Designing a minibinder for an archaeal AsnC/Lrp ligand-binding domain

The surface covered by the binder is a stretch of β-sheet and adjoining loops on an AsnC/Lrp transcription regulator ligand-binding domain from unclassified Candidatus Bathyarchaeota. It offers hydrophobic side chains to pack against and backbone groups to pair with. All structures and binding effects described here are model predictions, not experimental findings.

Target sequence: MKAFVLLNTELGQEASIIEALDGVKEINAINSLYGIYDLIIEMEAESMDKIKEIVFNKVRRLEHVKSTITLLTYGEPIINE

Starting binder, 82 residues: SPNYYENFVAVSPDGKIRAVIVRSKGKGPFLALAEKEGDKWRVNIYRFEGDEAVAVDSVPAEEVKTIEEMRKLALEYAKRYQ

Computed backbone of the complex, before any changes:
Amino acid sequence: MKAFVLLNTELGQEASIIEALDGVKEINAINSLYGIYDLIIEMEAESMDKIKEIVFNKVRRLEHVKSTITLLTYGEPIINE
Amino acid sequence: SPNYYENFVAVSPDGKIRAVIVRSKGKGPFLALAEKEGDKWRVNIYRFEGDEAVAVDSVPAEEVKTIEEMRKLALEYAKRYQ
Repeated sequence: MKAFVLLNTELGQEASIIEALDGVKEINAINSLYGIYDLIIEMEAESMDKIKEIVFNKVRRLEHVKSTITLLTYGEPIINE
Repeated sequence: SPNYYENFVAVSPDGKIRAVIVRSKGKGPFLALAEKEGDKWRVNIYRFEGDEAVAVDSVPAEEVKTIEEMRKLALEYAKRYQ
């Protein structure tokens, strides 16, 4: 199960967030962004519940994290309009 | 106007991740996230639901070649879900 987390930090704290998340095995990549979000975290875990647990316990609890939005996909996207 | 839309772009330094946020006063914000895989883009459309966003559609990669096309798609979905 793959997910992305968009994250805002306090100014200049991107490196501290990246360092704090070093070693979290479910995190595949952390990229800086130009725009209204500062970082995007690429995650992969066995379930979306596991992704939500990691976001709550290991990402949102970091001191300089201002906000997060978790982008959830339940398996393959289903196009129903 | 009651149907004001605002587009905003987020781009990773390597250019492989691009995001456009479209706002609608009648519905929560929508986000189009494009992830580059080779020469094509995988694009998912999300609707914000509190501190999460849930995929409501996926766009065939061959149909999105530019960020302007991604913005137009996100705007179309925002209008559809008003």

In the starting complex, the binder's first strand forms a backbone hydrogen bond with target Y34, while its fifth strand pairs with target T70 and L72. The strands between them cover target F4, Y37, I40, I69 and L71. Each variant is built from and compared with the best design so far, the current lead. All replacements are in the binder.

With E35L, the binder is predicted to hold the target much more firmly. The glutamate, on the third strand, forms a salt bridge with target K2, but also lies against target F4 and near the like charge of target E42. Leucine keeps only the F4 contact. Binder V9 gains a backbone hydrogen bond to target I36 and binder L33 reaches target I40, although packing on target G35 and R60 is lost. A nonpolar neighbor for the aromatic ring, free of charge repulsion, seems worth more than the salt bridge. This variant becomes the current lead.

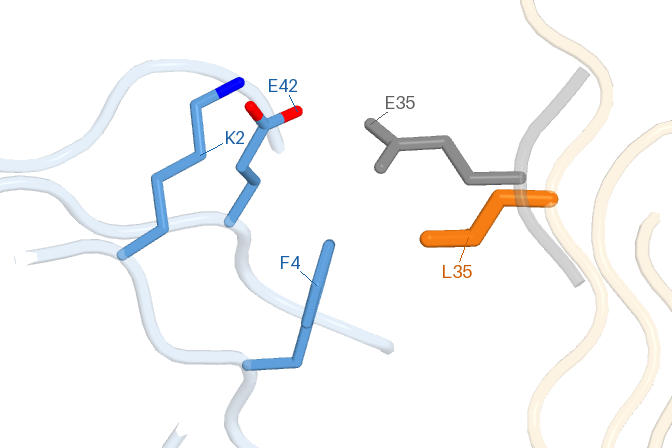
E35L beside target K2, F4 and E42, with the old side chain gray, the new one orange and target residues blue. Each close-up shows one of several predicted models, with close polar atoms joined by dashes; the text follows the consensus of the predictions, so the two can differ.

For binding, S12H, P13H and I17Y together are predicted to be harmful. In the loop after the first strand, H12 settles against target N31, but H13 loses proline's contact with target Y34. On the second strand, Y17 only grazes target N31 and I40, where isoleucine packed. The binder shifts, gaining contacts with target L6 and P77 but losing its backbone bonds to target Y34 and I36. The larger rings may crowd this edge, though their effects cannot be separated.

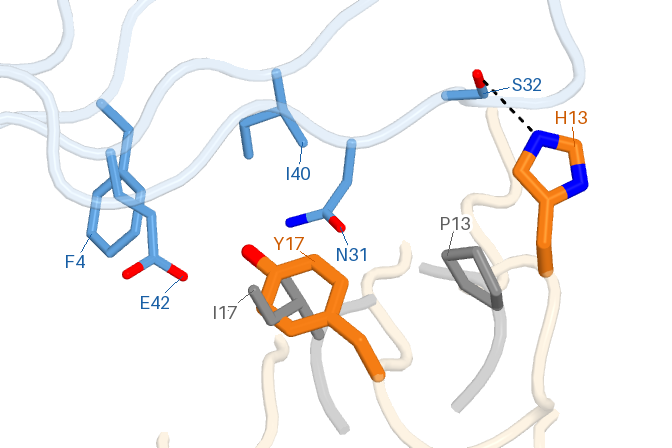
I17Y and P13H near target F4, N31, S32, I40 and E42, with the old binder laid onto the new pose.

In a word, the prediction for F8M with A53R is worse, and by a wide margin. Position 8, on the first strand, moves from target I36 to target P77. Position 53, on the fifth, loses its backbone bonds to target T70 and L72. As the binder shifts, its D51 also lets go of target R60 and T70, and its F48 leaves target I69. Arginine may be too long for a site so close to the target backbone.

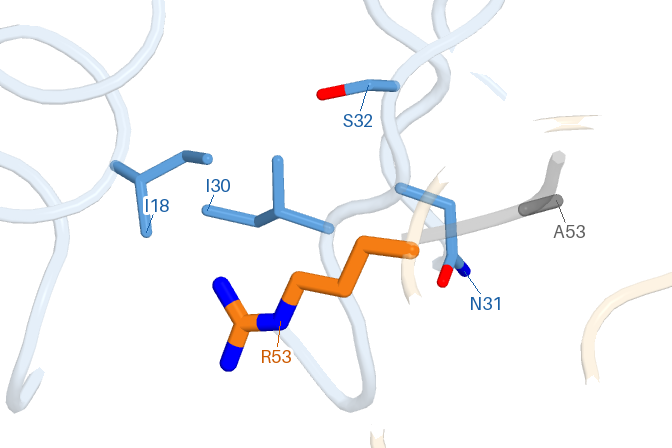
A53R near target I18, I30, N31 and S32, with the old binder laid onto the new pose.

With V11P and P13I, the modelled grip on the target is much weaker. I13 lies against target S32 instead of Y34, and the first strand loses its backbone bonds from V11 to target Y34 and from V9 to target I36. Proline has no amide hydrogen to donate and fits poorly in a paired strand, a plausible cause, although V11P is not tested alone.

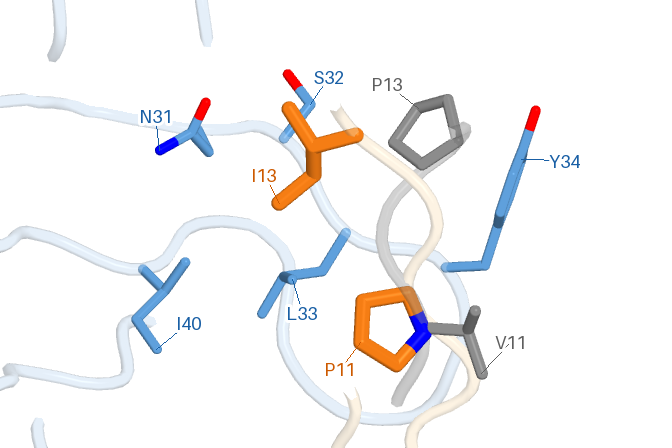
P13I and V11P beside target N31, S32, L33, Y34 and I40.

V9L is predicted to harm binding. Both residues make the same backbone bond to target I36, so the contacts do not explain the loss. Valine's β-branched side chain generally favors strands more than leucine's does, which may matter here.

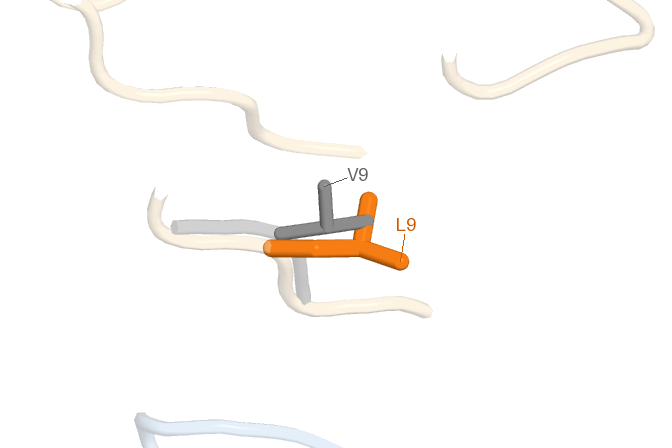
V9L, with no target residue close enough to be drawn.

The computed verdict on S12T is much worse. Serine only brushes target S32 and L33, whereas threonine presses against target N31. Meanwhile binder I17 loses N31 and binder L33 loses target I40. The extra methyl group appears to buy one contact at the expense of its neighbors.

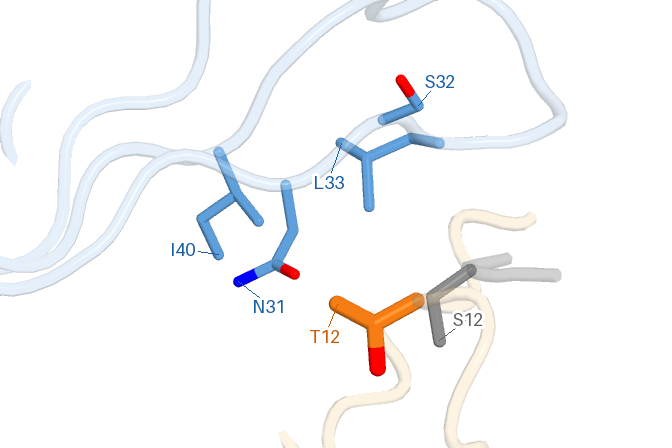
S12T among target N31, S32, L33 and I40.

With E68D and K79R, the binder is expected to hold the target about as firmly as before. Both replacements preserve charge and lie on the helix, without steady target contact before or after. The lead is unchanged.

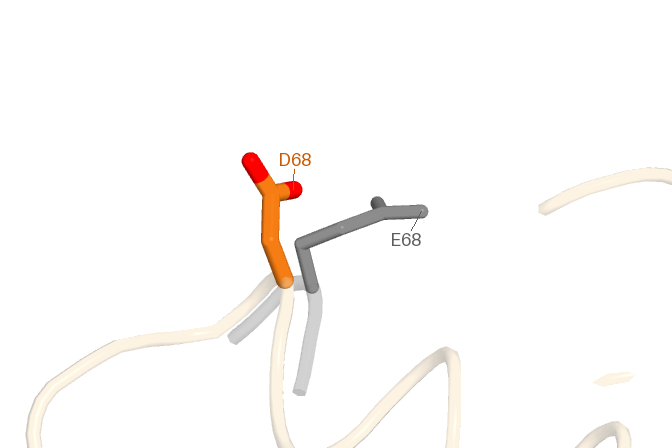
E68D, with no target residue close enough to be drawn.

For predicted binding, F8M with E52V is inconsequential. Methionine packs against target I36 as phenylalanine does. On the fifth strand, valine gives up the salt bridge to target K52 and rests on target L72, while binder P13 picks up target S32. The salt bridge thus looks dispensable. Because F8M is tolerated here, A53R becomes the likelier cause of the earlier loss. Neither replacement is kept.

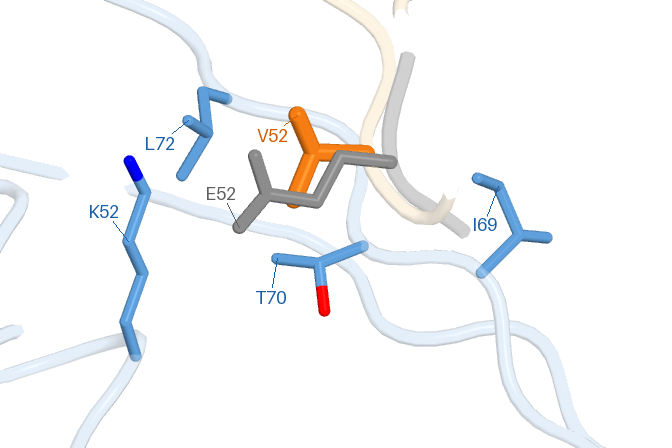
E52V near target K52, I69, T70 and L72.

The prediction for A55E, E68D and L75I together comes out better. On the fifth strand, E55 retains alanine's backbone bond to target L72 and its packing on target T73, and adds a hydrogen bond to T73. The two helix positions have no steady contact with the target. The new bond is an attractive explanation, but no variant isolates it. All three replacements enter the current lead.

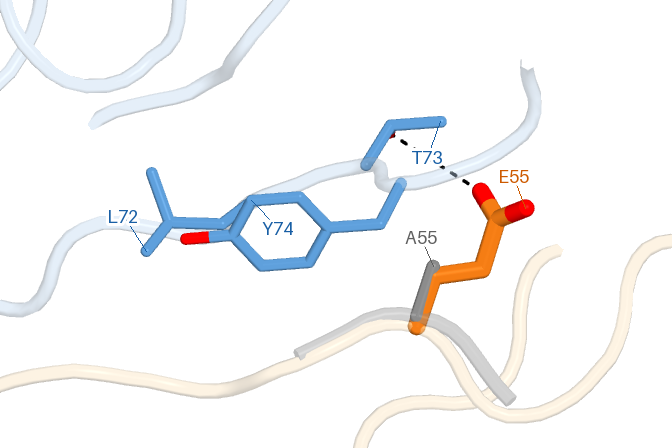
A55E beside target L72, T73 and Y74.

With S12T in this new background, the binder is predicted to hold the target far less firmly. Threonine again takes up target N31 as binder I17 loses it, and this time the backbone bond from binder V9 to target I36 also disappears. The repeat suggests that this loop has little room to spare.

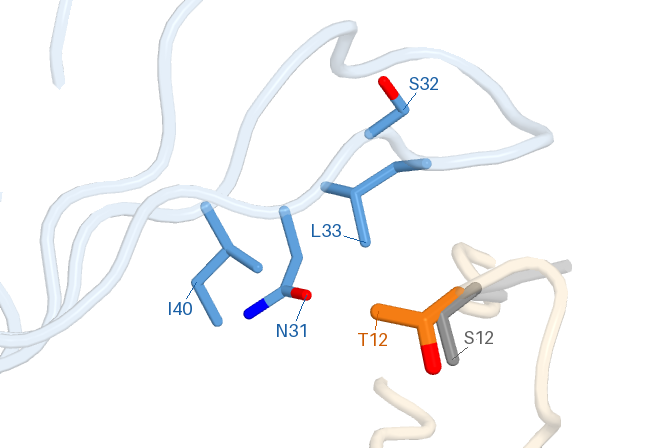
S12T in the new lead, near target N31, S32, L33 and I40.

I17T with G50L is predicted to be very harmful, and no reliable bound arrangement emerges. In the lead, I17 covers target N31 and I40, and G50 sits in a loop just touching target I69. Threonine offers less hydrophobic surface, while leucine may strain a turn suited to glycine. Either could be responsible.

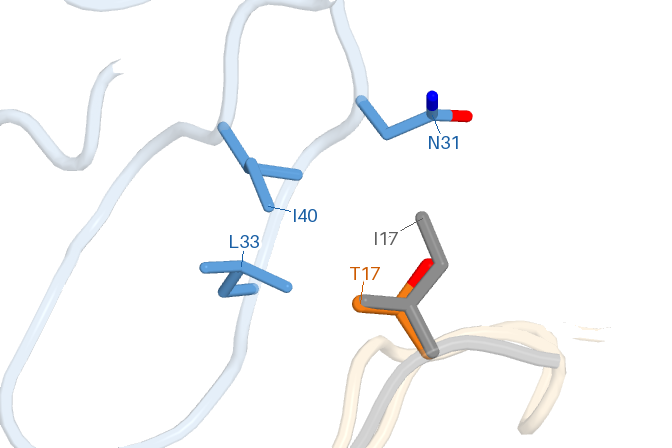
I17T near target N31, L33 and I40, with the variant laid onto the earlier design's pose.

Summed up briefly, V9L with E63D is much worse in the model. L9 keeps the backbone bond and even adds packing on target I36 and Y37, while loop position 63 stays clear of the target. The contacts do not account for the decline, and touching more of the target is evidently no guarantee of improvement.

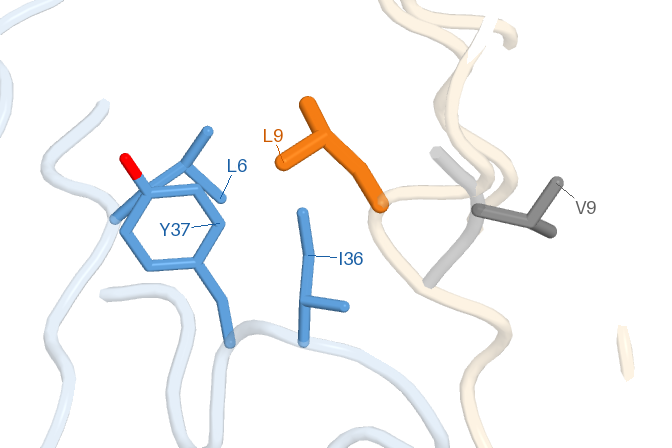
V9L near target L6, I36 and Y37.

With A10Y and E52R, predicted binding falls sharply and the binder's placement becomes uncertain. In the lead, the small A10 on the first strand packs against target L33, and E52 rests on target L72 while pairing with target K52. Tyrosine may not fit, and arginine would face a like charge. Since E52V is tolerated alongside F8M, losing the salt bridge alone is an unlikely explanation.

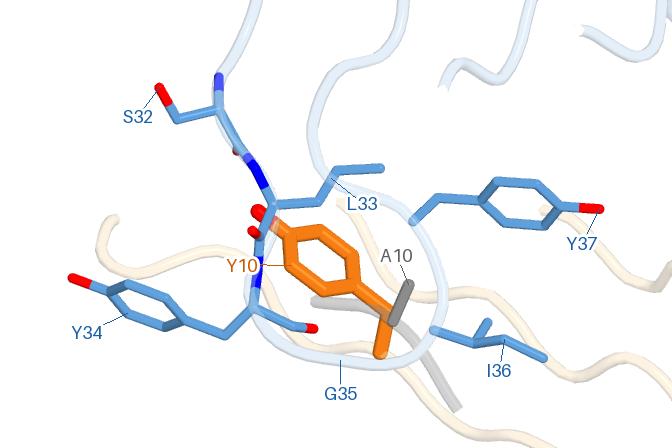
A10Y near target S32 through Y37, with the variant laid onto the earlier design's pose.

For binding, the combination of V9L, R18L and L35I is computed to be harmful. L9 keeps its backbone bond to target I36, position 18 makes no steady contact, and I35 packs on target F4 as leucine does. Binder E55 switches its hydrogen bond from target T73 to the backbone of target Y74, and binder Y46 bonds to T73 instead. V9L is already unfavorable alone, so this says little against its companions.

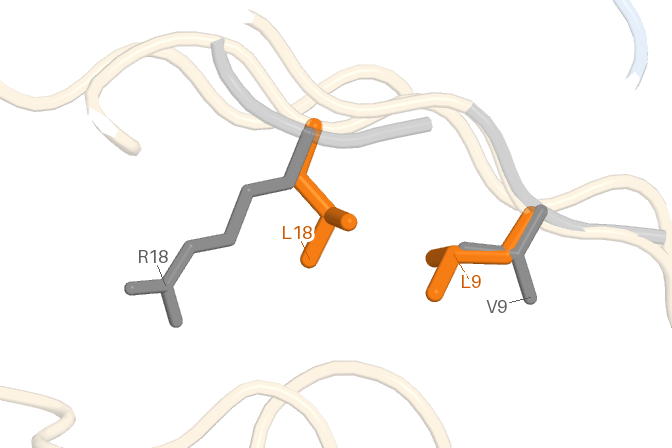
V9L and R18L, with no target residue close enough to be drawn.

The prediction for V9L alone on the current lead is, in a word, worse. The backbone bond to target I36 persists and binder P13 gains target S32, so the contacts again supply no reason. The preference for valine nevertheless holds in both backgrounds.

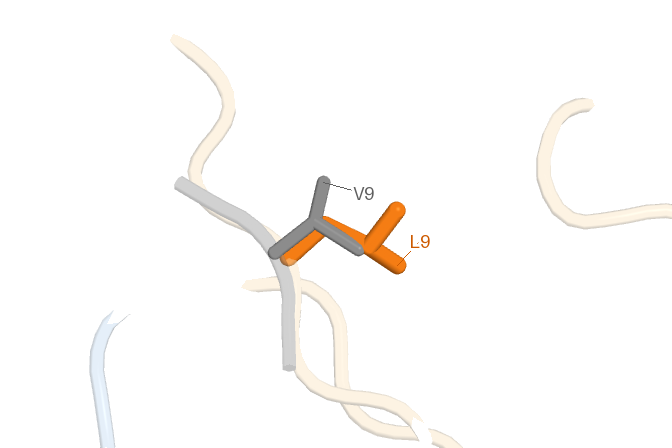
V9L on the current lead, with no target residue near enough to show.

With G28P and M70L, the binder is predicted to hold the target more firmly. Neither loop position 28 nor helix position 70 makes steady target contact. Elsewhere, binder A53 gains packing on target I69, and binder E55 loses its bond to target T73, which therefore seems inessential. A stiffer loop or a better packed helix might help indirectly, but the contacts do not settle the cause. Both replacements join the current lead.

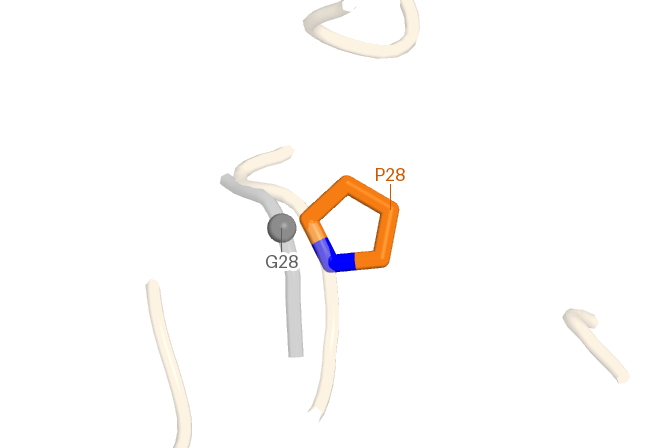
G28P, with no target residue close enough to be drawn.

L35D is predicted to be very harmful to binding. The binder adopts a different orientation, in which aspartate is away from target F4 and only skims target I36 and Y37. As with the original glutamate, a negative charge seems ill suited to a site beside target F4 and E42.

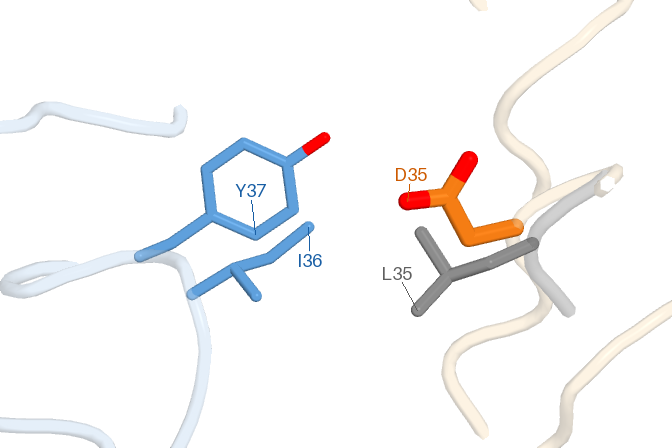
L35D near target I36 and Y37, with the old binder laid onto the new pose.

V54E is best described as neutral in the model. Both side chains make only glancing contact with target L72, and glutamate also brushes target Y74. Binder E55 gains packing on Y74, while binder E52 and A53 lose theirs on target L72 and I69. This fifth-strand side chain appears peripheral enough to accept a charge. The lead stays as it is.

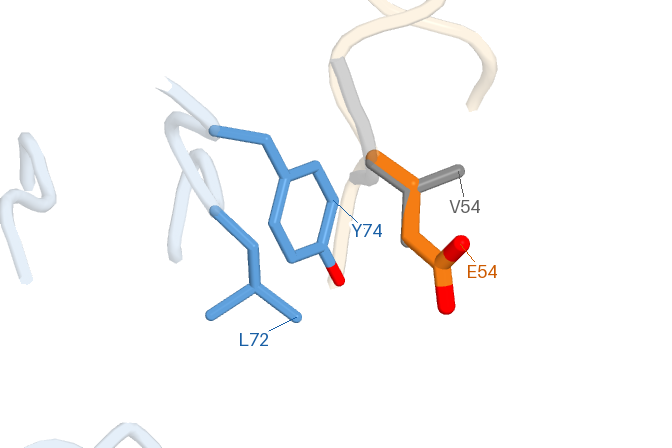
V54E beside target L72 and Y74.

With Y46L, the expected hold on the target is far weaker, and no dependable complex is modelled. In the lead, this fourth-strand tyrosine packs on target L71 and hydrogen-bonds to target T73. Leucine is hydrophobic but lacks both the ring and the hydroxyl, so it probably cannot fill the same role.

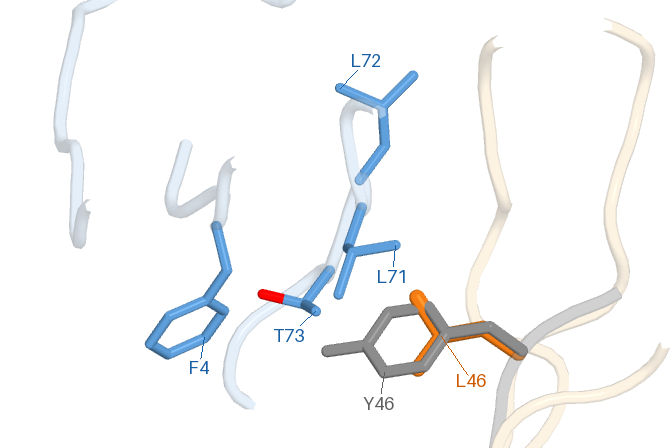
Y46L near target F4, L71, L72 and T73.

The best design overall carries G28P, E35L, A55E, E68D, M70L and L75I. Its interface is modelled with confidence, and it is predicted to bind much better than the starting binder.

Final sequence: SPNYYENFVAVSPDGKIRAVIVRSKGKPPFLALALKEGDKWRVNIYRFEGDEAVEVDSVPAEEVKTIDELRKLAIEYAKRYQ

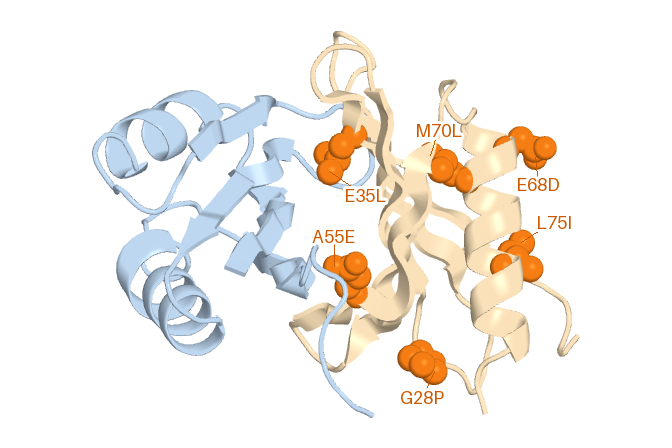
The whole final complex, with the target pale blue, the binder pale orange and side chains that differ from the start as orange spheres.

For this target, the predictions favor backbone pairing at both edges of the binder's sheet: V9 and V11 with target I36 and Y34, and D51, A53 and E55 with target T70 and L72. Between these edges they favor hydrophobic cover, with binder L35 and L33 on target F4, I17 on target I40, I21 on target Y37, and L31 and F48 on target L71 and I69. Binder Y46 supplies both an aromatic ring for target L71 and a hydroxyl for target T73. Around the rim, binder D51 pairs with target R60, and positions 8, 52 and 54 allow some variation.

Single replacements argue against an acidic residue at binder position 35, leucine at 9 or 46, and threonine in place of the small S12. Less directly, from combined replacements, the predictions favor keeping alanine at 10 and 53, proline at 13, isoleucine at 17 and glycine at 50, and avoiding proline at 11 and a positive charge facing target K52.